A leucine on one of the target's strands offers a binder two things at once: a backbone ready for hydrogen bonding and a nonpolar side chain to lean on. The target is a Roadblock/LAMTOR2 domain-containing protein from Rhodospirillales, and the binder is a nanobody. Every structure here is computed, and every verdict on binding comes from a prediction about the interface rather than a measurement.

The target sequence is: MALQEDVKQVMGSLLAVAQLVLKQQGALTPFGVAMTTDGEILHLAGEEGIEPAEAIERLTAACAKSAKAGDYRATAIAYDVLITHPETGEDRDAVAVNFDHRENASVIYCLPYGIAGGEVELEQPLTQQGEGRVFQNTAGGAGGPGGGGIIQP

The starting nanobody is: QVQLQESGGGLVQAGGSLRLSCAASGRSISDYTMGWYRQAPGKERELVATISSIGIKFYADSVRGRFTIARDNAKNTVYLQMNSLNPEDTAVYYCNAAPPGGTGPGGEQYWGQGTQVTVSS

Backbone model:
């Protein structure tokens, strides 16, 4: 199983969409990407007209349902956040991505961005341990020590 | 074992400002999601703001634009700057530290004793 390759493919597809939407709209509403067990990339639209937090919850629940059914091997949910950058102390807009993989990897990637002159610049990701809500057969999959290090996209 | 101690509460007139502090001891908070919650008499405790270990911030709609959460890992302290206060902000404010990867119920979380904020009209 090529976990690192799956991260690159899923994140690559997801961030391309995020960058396009940010360029066109100046903001990002929640959406997702899933990788099927045979490696196909599917795009998952977030529900319109609801709060972003609720859209994220519904996307997460839908991904978890399909993962339990054996349909997906990886999922990623992208959304817009405000951060205080841990190194600079600056408030920044960022794309947050909840990435989950059936090999018990769960990571939140956070990519600060700027929009200047109609161009979107995504910066190097910050990472933290994810919540492990998508591929859990038992509680605590993402919290277990077997998750290894954080994998960079 | 994290111990949390809030300070900075008090009585303030509507339109005023307060800054709450939450000093943590026993363990570094650098890997924790830190949060502020509040509870008015007869109401359930509600989320006010959180800040994750990498700086992701979340605010309740009722405080967005008026309150700012900040963390200072070197001082092991989290802050809540509260501006444009109104009487509906009157509550006991609690500091919370949640483990990496979640703030949900049943996780290992730590709470402070709370600090009273009273906003007079």

Numbering runs sequentially along each chain, without an antibody scheme. The leucine is target Leu82. At the outset, the nanobody's CDR2 lies alongside it, with Gly55 and Lys57 bonding backbone to backbone with target Thr84 and Leu82. Binder Ile54 and Ile56 supply nonpolar contacts, and binder Ser52 hydrogen-bonds to target Gln128. Mutations are always in the nanobody, and each variant is built on, and compared with, the best design so far, called the incumbent.

The first variant has leucine in place of Lys57. Besides its contacts with target Leu82, the lysine hydrogen-bonds to Thr84 and forms a salt bridge with Asp91. The mutation greatly boosts predicted affinity, and the variant becomes the incumbent. In a shifted pose, leucine keeps the backbone bond and rests against target Leu82 and Ile83. Nonpolar burial seems to outweigh the lost polar links in this setting, perhaps because salt bridges exposed to water are often worth little.

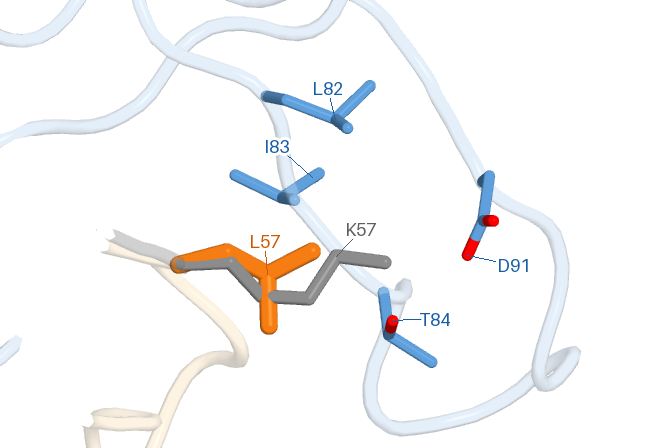
Leucine in place of Lys57 beside target Leu82, Ile83, Thr84 and Asp91, with the old side chain gray, the new one orange and target residues blue. Throughout, dashed lines are the polar contacts of just the one model drawn; the text counts only contacts that most of the models share.

The next variant has isoleucine in place of both Gly102 and Thr103, CDR3 residues with no lasting hold on the target. Predicted affinity declines steeply from the incumbent's. No reliable pose emerges, so contacts cannot explain the loss, though branched side chains may restrict the shapes this glycine-rich loop can take.

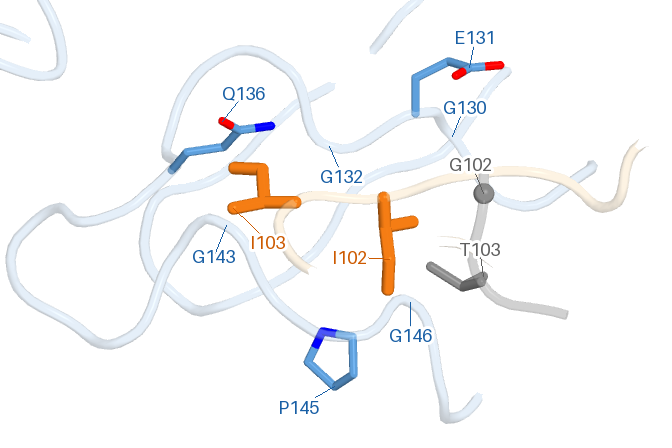
Isoleucines at 102 and 103, overlaid on the earlier pose near target Gly130, Glu131 and Gln136.

Asparagine in place of Gly55 adds a side chain where only the backbone bonds to target Thr84. The mutation appears detrimental to predicted binding. Asparagine keeps that bond, adds another to the backbone of Thr84 and leans on that residue. However, the pose shifts and brings binder Asp61 close to target Glu51, and their like charges may offset the gain.

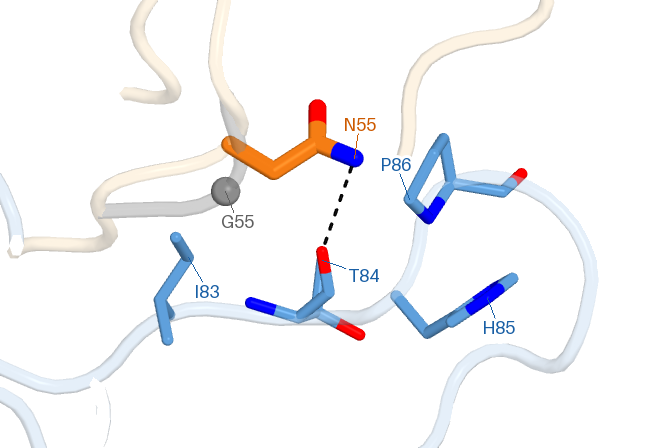
Asparagine in place of Gly55, with target Ile83, Thr84, His85 and Pro86.

Threonine in place of Ile54 comes with proline in place of Ile56. Binder Ile54 lies against target Cys110, Leu126, Thr127 and Gln128, and binder Ile56 against Val81, Ile83 and Cys110. Under this variant, interaction with the target is predicted to be strongly disfavoured, and the model finds no convincing arrangement. Both mutations reduce nonpolar surface, and proline could also distort the paired backbone, but their effects cannot be separated.

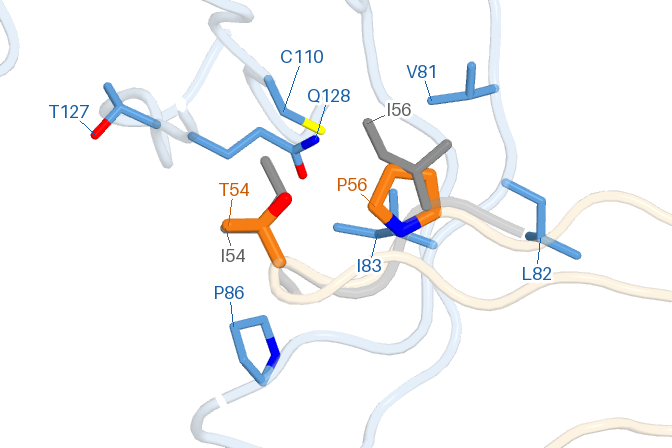
Threonine at 54 and proline at 56, overlaid on the earlier pose near target Val81, Ile83, Cys110 and Gln128.

Asparagine in place of Gly55, the partner of target Thr84, is now combined with tyrosine in place of Gly101, which grazes target Gln129, Gly130 and Glu131. The pair severely compromises predicted affinity and leaves the pose uncertain. Since asparagine alone does less harm, the tyrosine probably adds to the damage, perhaps by crowding the loop.

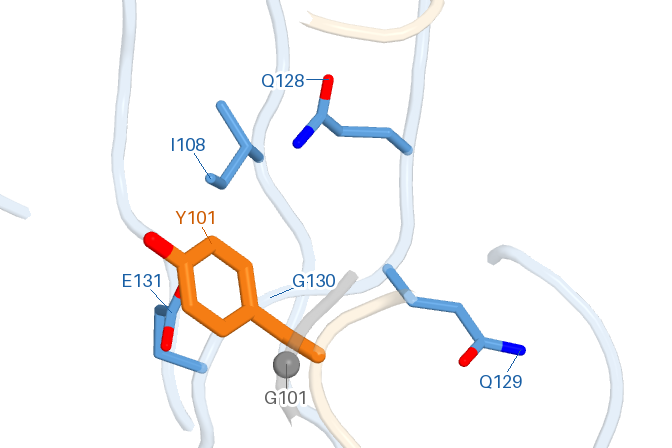
Tyrosine in place of Gly101, overlaid on the earlier pose near target Gln128, Gln129 and Glu131.

Another variant has asparagine in place of Gly55, lysine in place of Leu57 and isoleucine in place of Thr103. The glycine bonds to target Thr84, the leucine touches Leu82 and Ile83, and the threonine has no steady partner. Predicted affinity improves on the incumbent's, and all three mutations are carried forward.

Asn55 rests on target Thr84, Lys57 recovers its links to Thr84 and Asp91, and Ile103 reaches Gln136 and Ala139. As the pose shifts, binder Ile54 leaves target Leu126 and Thr127, while binder Phe58 gains target Pro52, Ala53 and Ile56. Asparagine and lysine each fared worse in earlier single comparisons, so the benefit may lie in Ile103 or in the combination's new seating.

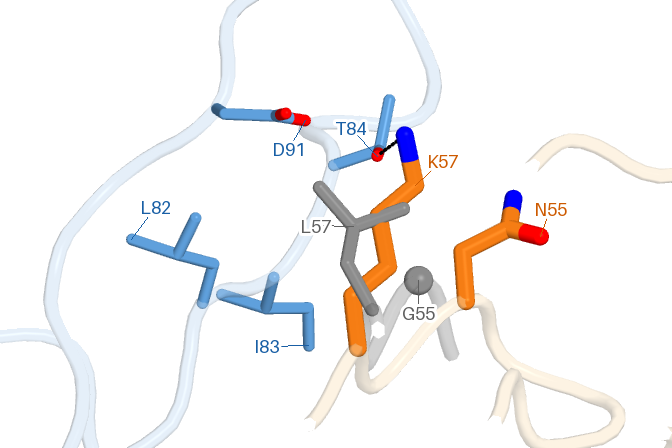
Lysine at 57 and asparagine at 55, with target Leu82, Ile83, Thr84 and Asp91.

Serine in place of Phe58 removes a ring that touches target Pro52, Ala53 and Ile56 on a helix, and Tyr79 and Val81 on a strand. The mutation appears highly detrimental to predicted binding, and no dependable pose remains. A small hydroxyl side chain presumably cannot fill the nonpolar space between helix and strand.

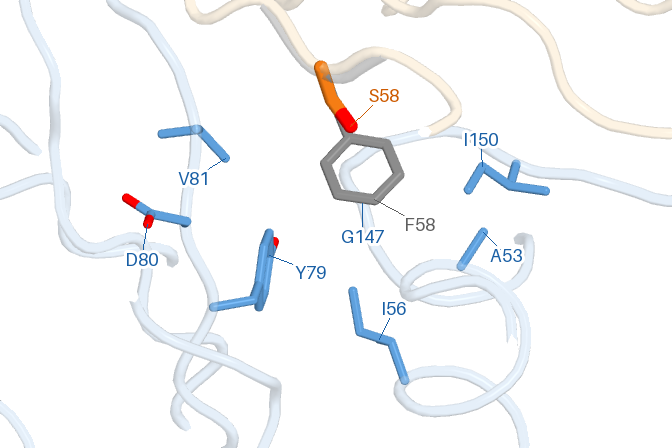
Serine in place of Phe58, overlaid on the earlier pose near target Ala53, Ile56, Tyr79 and Val81.

Alanine in place of Thr33 is paired with asparagine in place of Gln109. The threonine, in CDR1, just brushes target Gln128, and the glutamine, in CDR3, makes no regular contact. The interaction is expected to be much less favoured, and the model cannot place the nanobody with confidence. Such sparse contacts do not account for so large a loss.

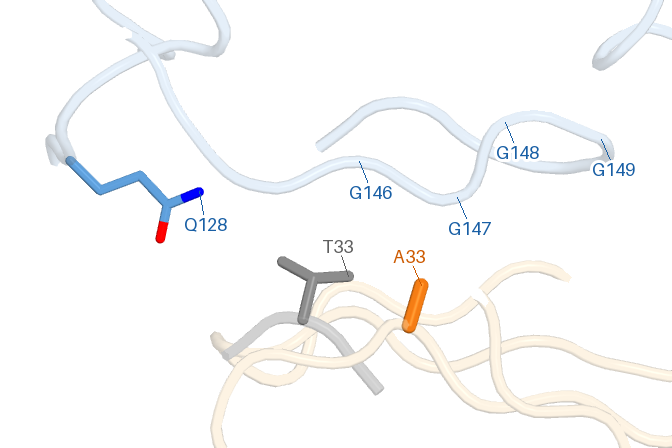
Alanine in place of Thr33, with target Gln128 and Gly146 to Gly149.

Aspartate in place of Thr50 alters a CDR2 residue that stays clear of steady contact with the target. The mutation sharply compromises predicted affinity. The aspartate finds no partner either, yet the pose moves. Contacts offer no explanation, although an unpaired charge might unsettle the neighbouring CDR2 residues.

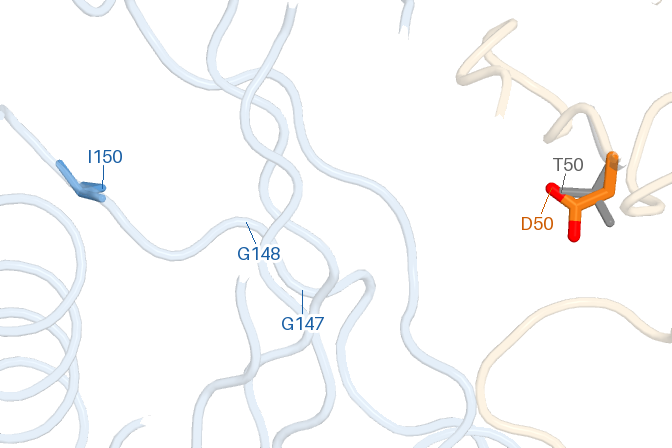
Aspartate in place of Thr50, with target Gly147, Gly148 and Ile150.

Lysine in place of Phe58 puts a long, flexible chain where the ring spans the target's helix and strand. Predicted affinity falls far below the incumbent's, with no trustworthy pose. Length is apparently no substitute for the ring, and a charge would be costly to bury against target Ile56 and Val81.

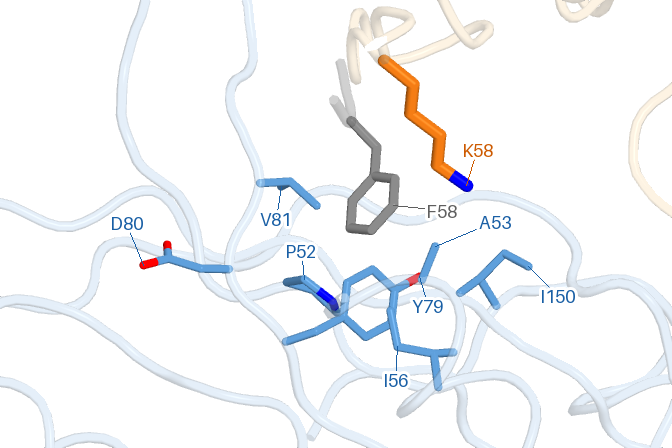
Lysine in place of Phe58, with target Pro52, Ala53, Ile56, Tyr79 and Val81.

Alanine in place of Phe58, at the same patch, comes with tyrosine in place of Gly106 and aspartate in place of Gln109, neither of which steadily touches the target. The combination appears very damaging to predicted binding, and the pose is unresolved. Losing the ring could be enough, given the serine and lysine results, but the CDR3 mutations may contribute.

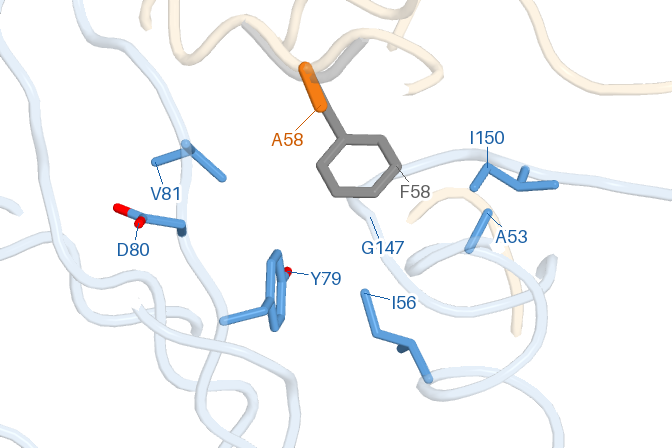
Alanine in place of Phe58, overlaid on the earlier pose near target Ala53, Ile56, Tyr79 and Val81.

Leucine in place of Lys57 returns, with threonine in place of Pro105 and tyrosine in place of Gly107. The lysine engages target Leu82, Thr84 and Asp91, while the other two have no settled contacts. Under this variant, the modelled interaction is heavily disfavoured.

Leucine again meets target Leu82 and Ile83, Thr105 skims Gln129, and Tyr107 finds no stable partner. The pose shifts so that binder Ile54 regains target Leu126 and Thr127, but binder Phe58 loses target Pro52, Ile56 and Tyr79. That exchange may be the cost, though no one mutation can be blamed. Leucine's earlier advantage evidently does not guarantee success in another setting.

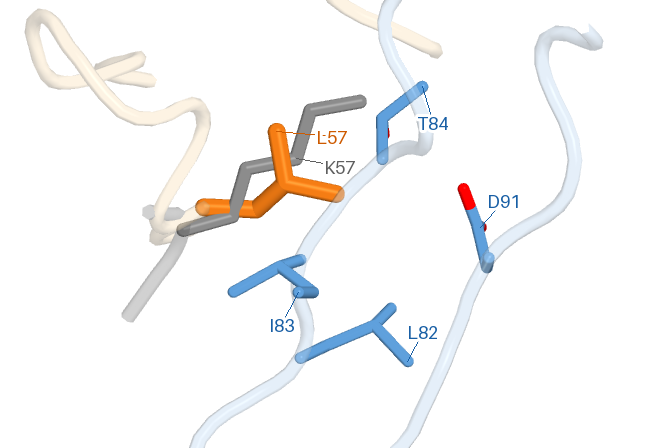
Leucine in place of Lys57, with target Leu82, Ile83, Thr84 and Asp91.

Threonine in place of Asn55, which bonds to and leans on target Thr84, accompanies isoleucine in place of Gly102, which lacks a steady contact. The mutations greatly boost predicted affinity, and both pass into the new incumbent.

Thr55 retains only the backbone bond. In the shifted pose, binder Ile102 settles against target Tyr79 and Ile108, and binder Ile103 against target Ile56. Both use their backbones to bond to target Glu131, while binder Gly101 bonds to Gln128. CDR3 thus seems to form a second anchor, though the two mutations are not tested apart. The same pair of isoleucines fared very poorly alongside Gly55 and Leu57, which suggests that their value depends on how CDR2 sits.

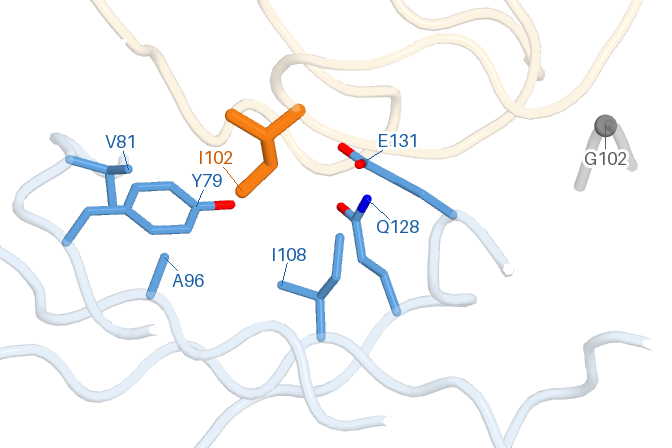
Isoleucine in place of Gly102, with the old binder overlaid on the new pose, near target Tyr79, Ile108 and Glu131.

The next variant has proline in place of Ile54, histidine in place of Lys57 and leucine in place of Ile103. Binder Ile54 touches target Gln128, and Lys57 engages Leu82, Thr84 and Asp91. Ile103 lies on target Ala53, Ile56 and Tyr79 and bonds to Glu131. Predicted affinity drops far below the incumbent's.

Proline loses touch with the target. Histidine keeps the hydrogen bonds but not the packing or salt bridge, and leucine keeps only target Ile56 and Glu131. Binder Arg64 gains target Leu82, but binder Ser52 and Ile56 lose Gln128, and Pro100 loses Gln129. The decline probably reflects this widespread loosening.

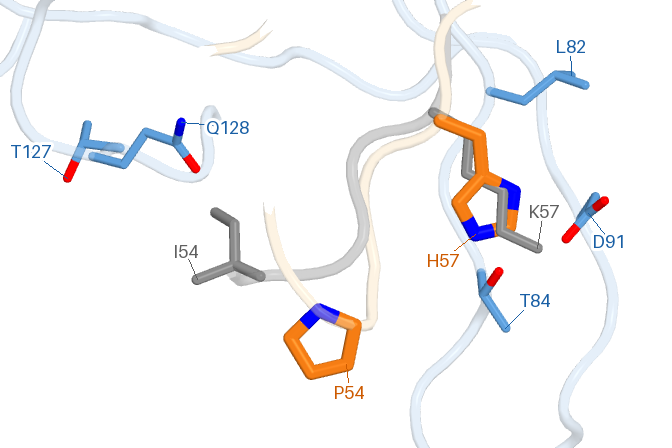
Histidine at 57 and proline at 54, with target Leu82, Thr84, Asp91 and Gln128.

Glycine in place of Phe58 removes the side chain that covers target Pro52, Ala53, Ile56, Tyr79 and Val81. The mutation appears severely detrimental to predicted binding, and no credible pose is found. Even with CDR3 engaged in the incumbent, this patch seems to need the ring.

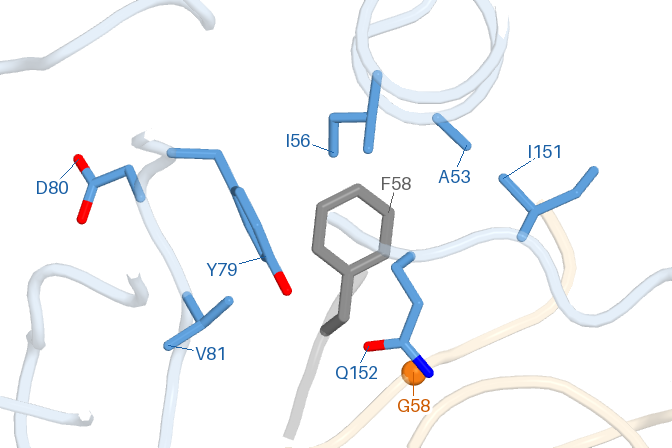
Glycine in place of Phe58, with target Ala53, Ile56, Tyr79 and Val81.

Glycine in place of binder Ile56 is joined by phenylalanine in place of Tyr59. The isoleucine touches target Val81, Ile83, Cys110 and Gln128, and the tyrosine rests on Leu82. The interaction is predicted to be strongly disfavoured, with the pose left in doubt. Phenylalanine preserves the ring, so the gap left by glycine is the likelier cause, although this is not isolated.

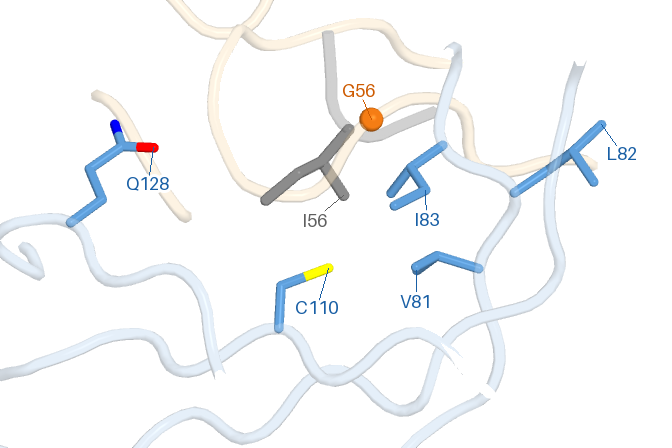
Glycine in place of binder Ile56, with target Val81, Ile83, Cys110 and Gln128.

Lysine in place of both Ser52 and Pro100 comes with threonine in place of Ile103. The serine bonds to target Gln128, the proline lies on Gln129, and the isoleucine touches target Ala53, Ile56, Tyr79 and Glu131. These mutations badly compromise predicted affinity and yield no secure pose. Long, charged side chains may fit poorly beside the glutamines, and threonine offers less nonpolar surface.

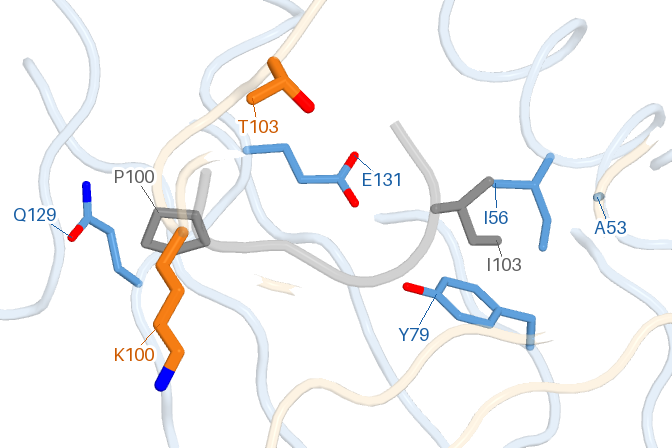
Threonine at 103 and lysine at 100, overlaid on the earlier pose near target Ile56, Tyr79, Gln129 and Glu131.

Another variant has arginine in place of binder Ile56, tyrosine in place of Phe58 and serine in place of Gly104. The first two occupy the nonpolar patches on either side of target Val81, and the glycine's backbone bonds to Glu131. Predicted affinity declines steeply from the incumbent's, and the model settles on no clear pose. Burying arginine's charge is a plausible cause, so the result says little about tyrosine or serine alone.

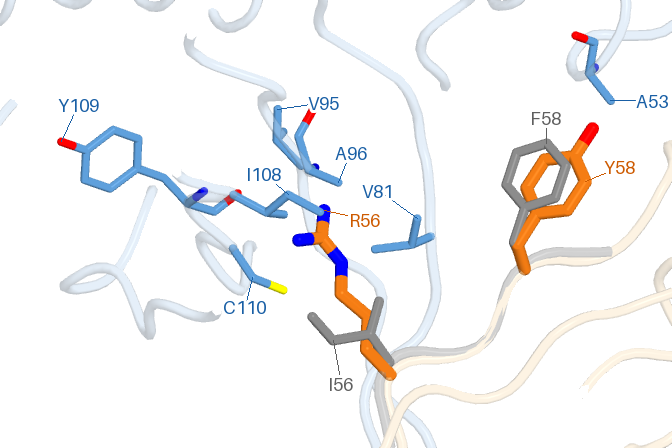
Arginine at 56 and tyrosine at 58, overlaid on the earlier pose near target Ala53, Val81, Ile108 and Cys110.

The best design overall has threonine in place of Gly55 and isoleucine in place of both Gly102 and Thr103, with the original Lys57 restored. It is predicted to bind far better than the starting nanobody, through a confidently modelled interface.

Its sequence is: QVQLQESGGGLVQAGGSLRLSCAASGRSISDYTMGWYRQAPGKERELVATISSITIKFYADSVRGRFTIARDNAKNTVYLQMNSLNPEDTAVYYCNAAPPGIIGPGGEQYWGQGTQVTVSS

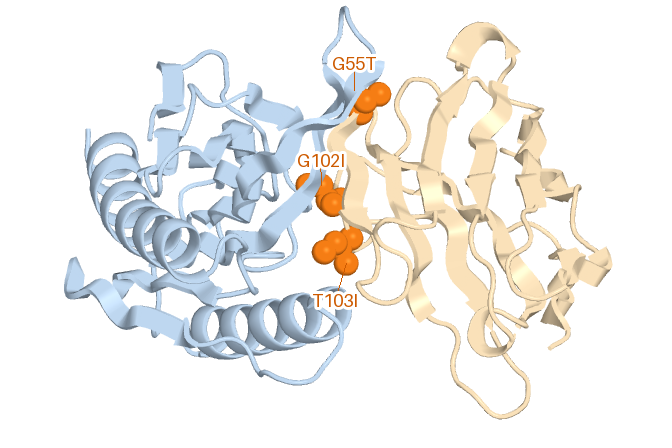
The final complex, with the target pale blue, the binder pale orange and the side chains that differ from the start as orange spheres.

For this target, the predictions favour a CDR2 that pairs its backbone with target Leu82 and Thr84 and sets nonpolar side chains beside that pairing. Phenylalanine at binder position 58 has the firmest support, spanning the target's helix and its Tyr79 and Val81. Isoleucine at binder position 56 suits target Val81, Ile83 and Cys110. Position 57 can use leucine for packing or lysine for a salt bridge to target Asp91, depending on the rest of the design, and the best combination has lysine there with threonine at 55.

In that setting, the predictions also favour isoleucines at binder positions 102 and 103, covering target Tyr79, Ile108 and Ile56 while the CDR3 backbone bonds to Gln128 and Glu131. They weigh against small or charged residues at 58 and aspartate at 50. Less certainly, because these come only with other mutations, they disfavour proline at 54, glycine, proline or arginine at 56, and lysine at 52 or 100.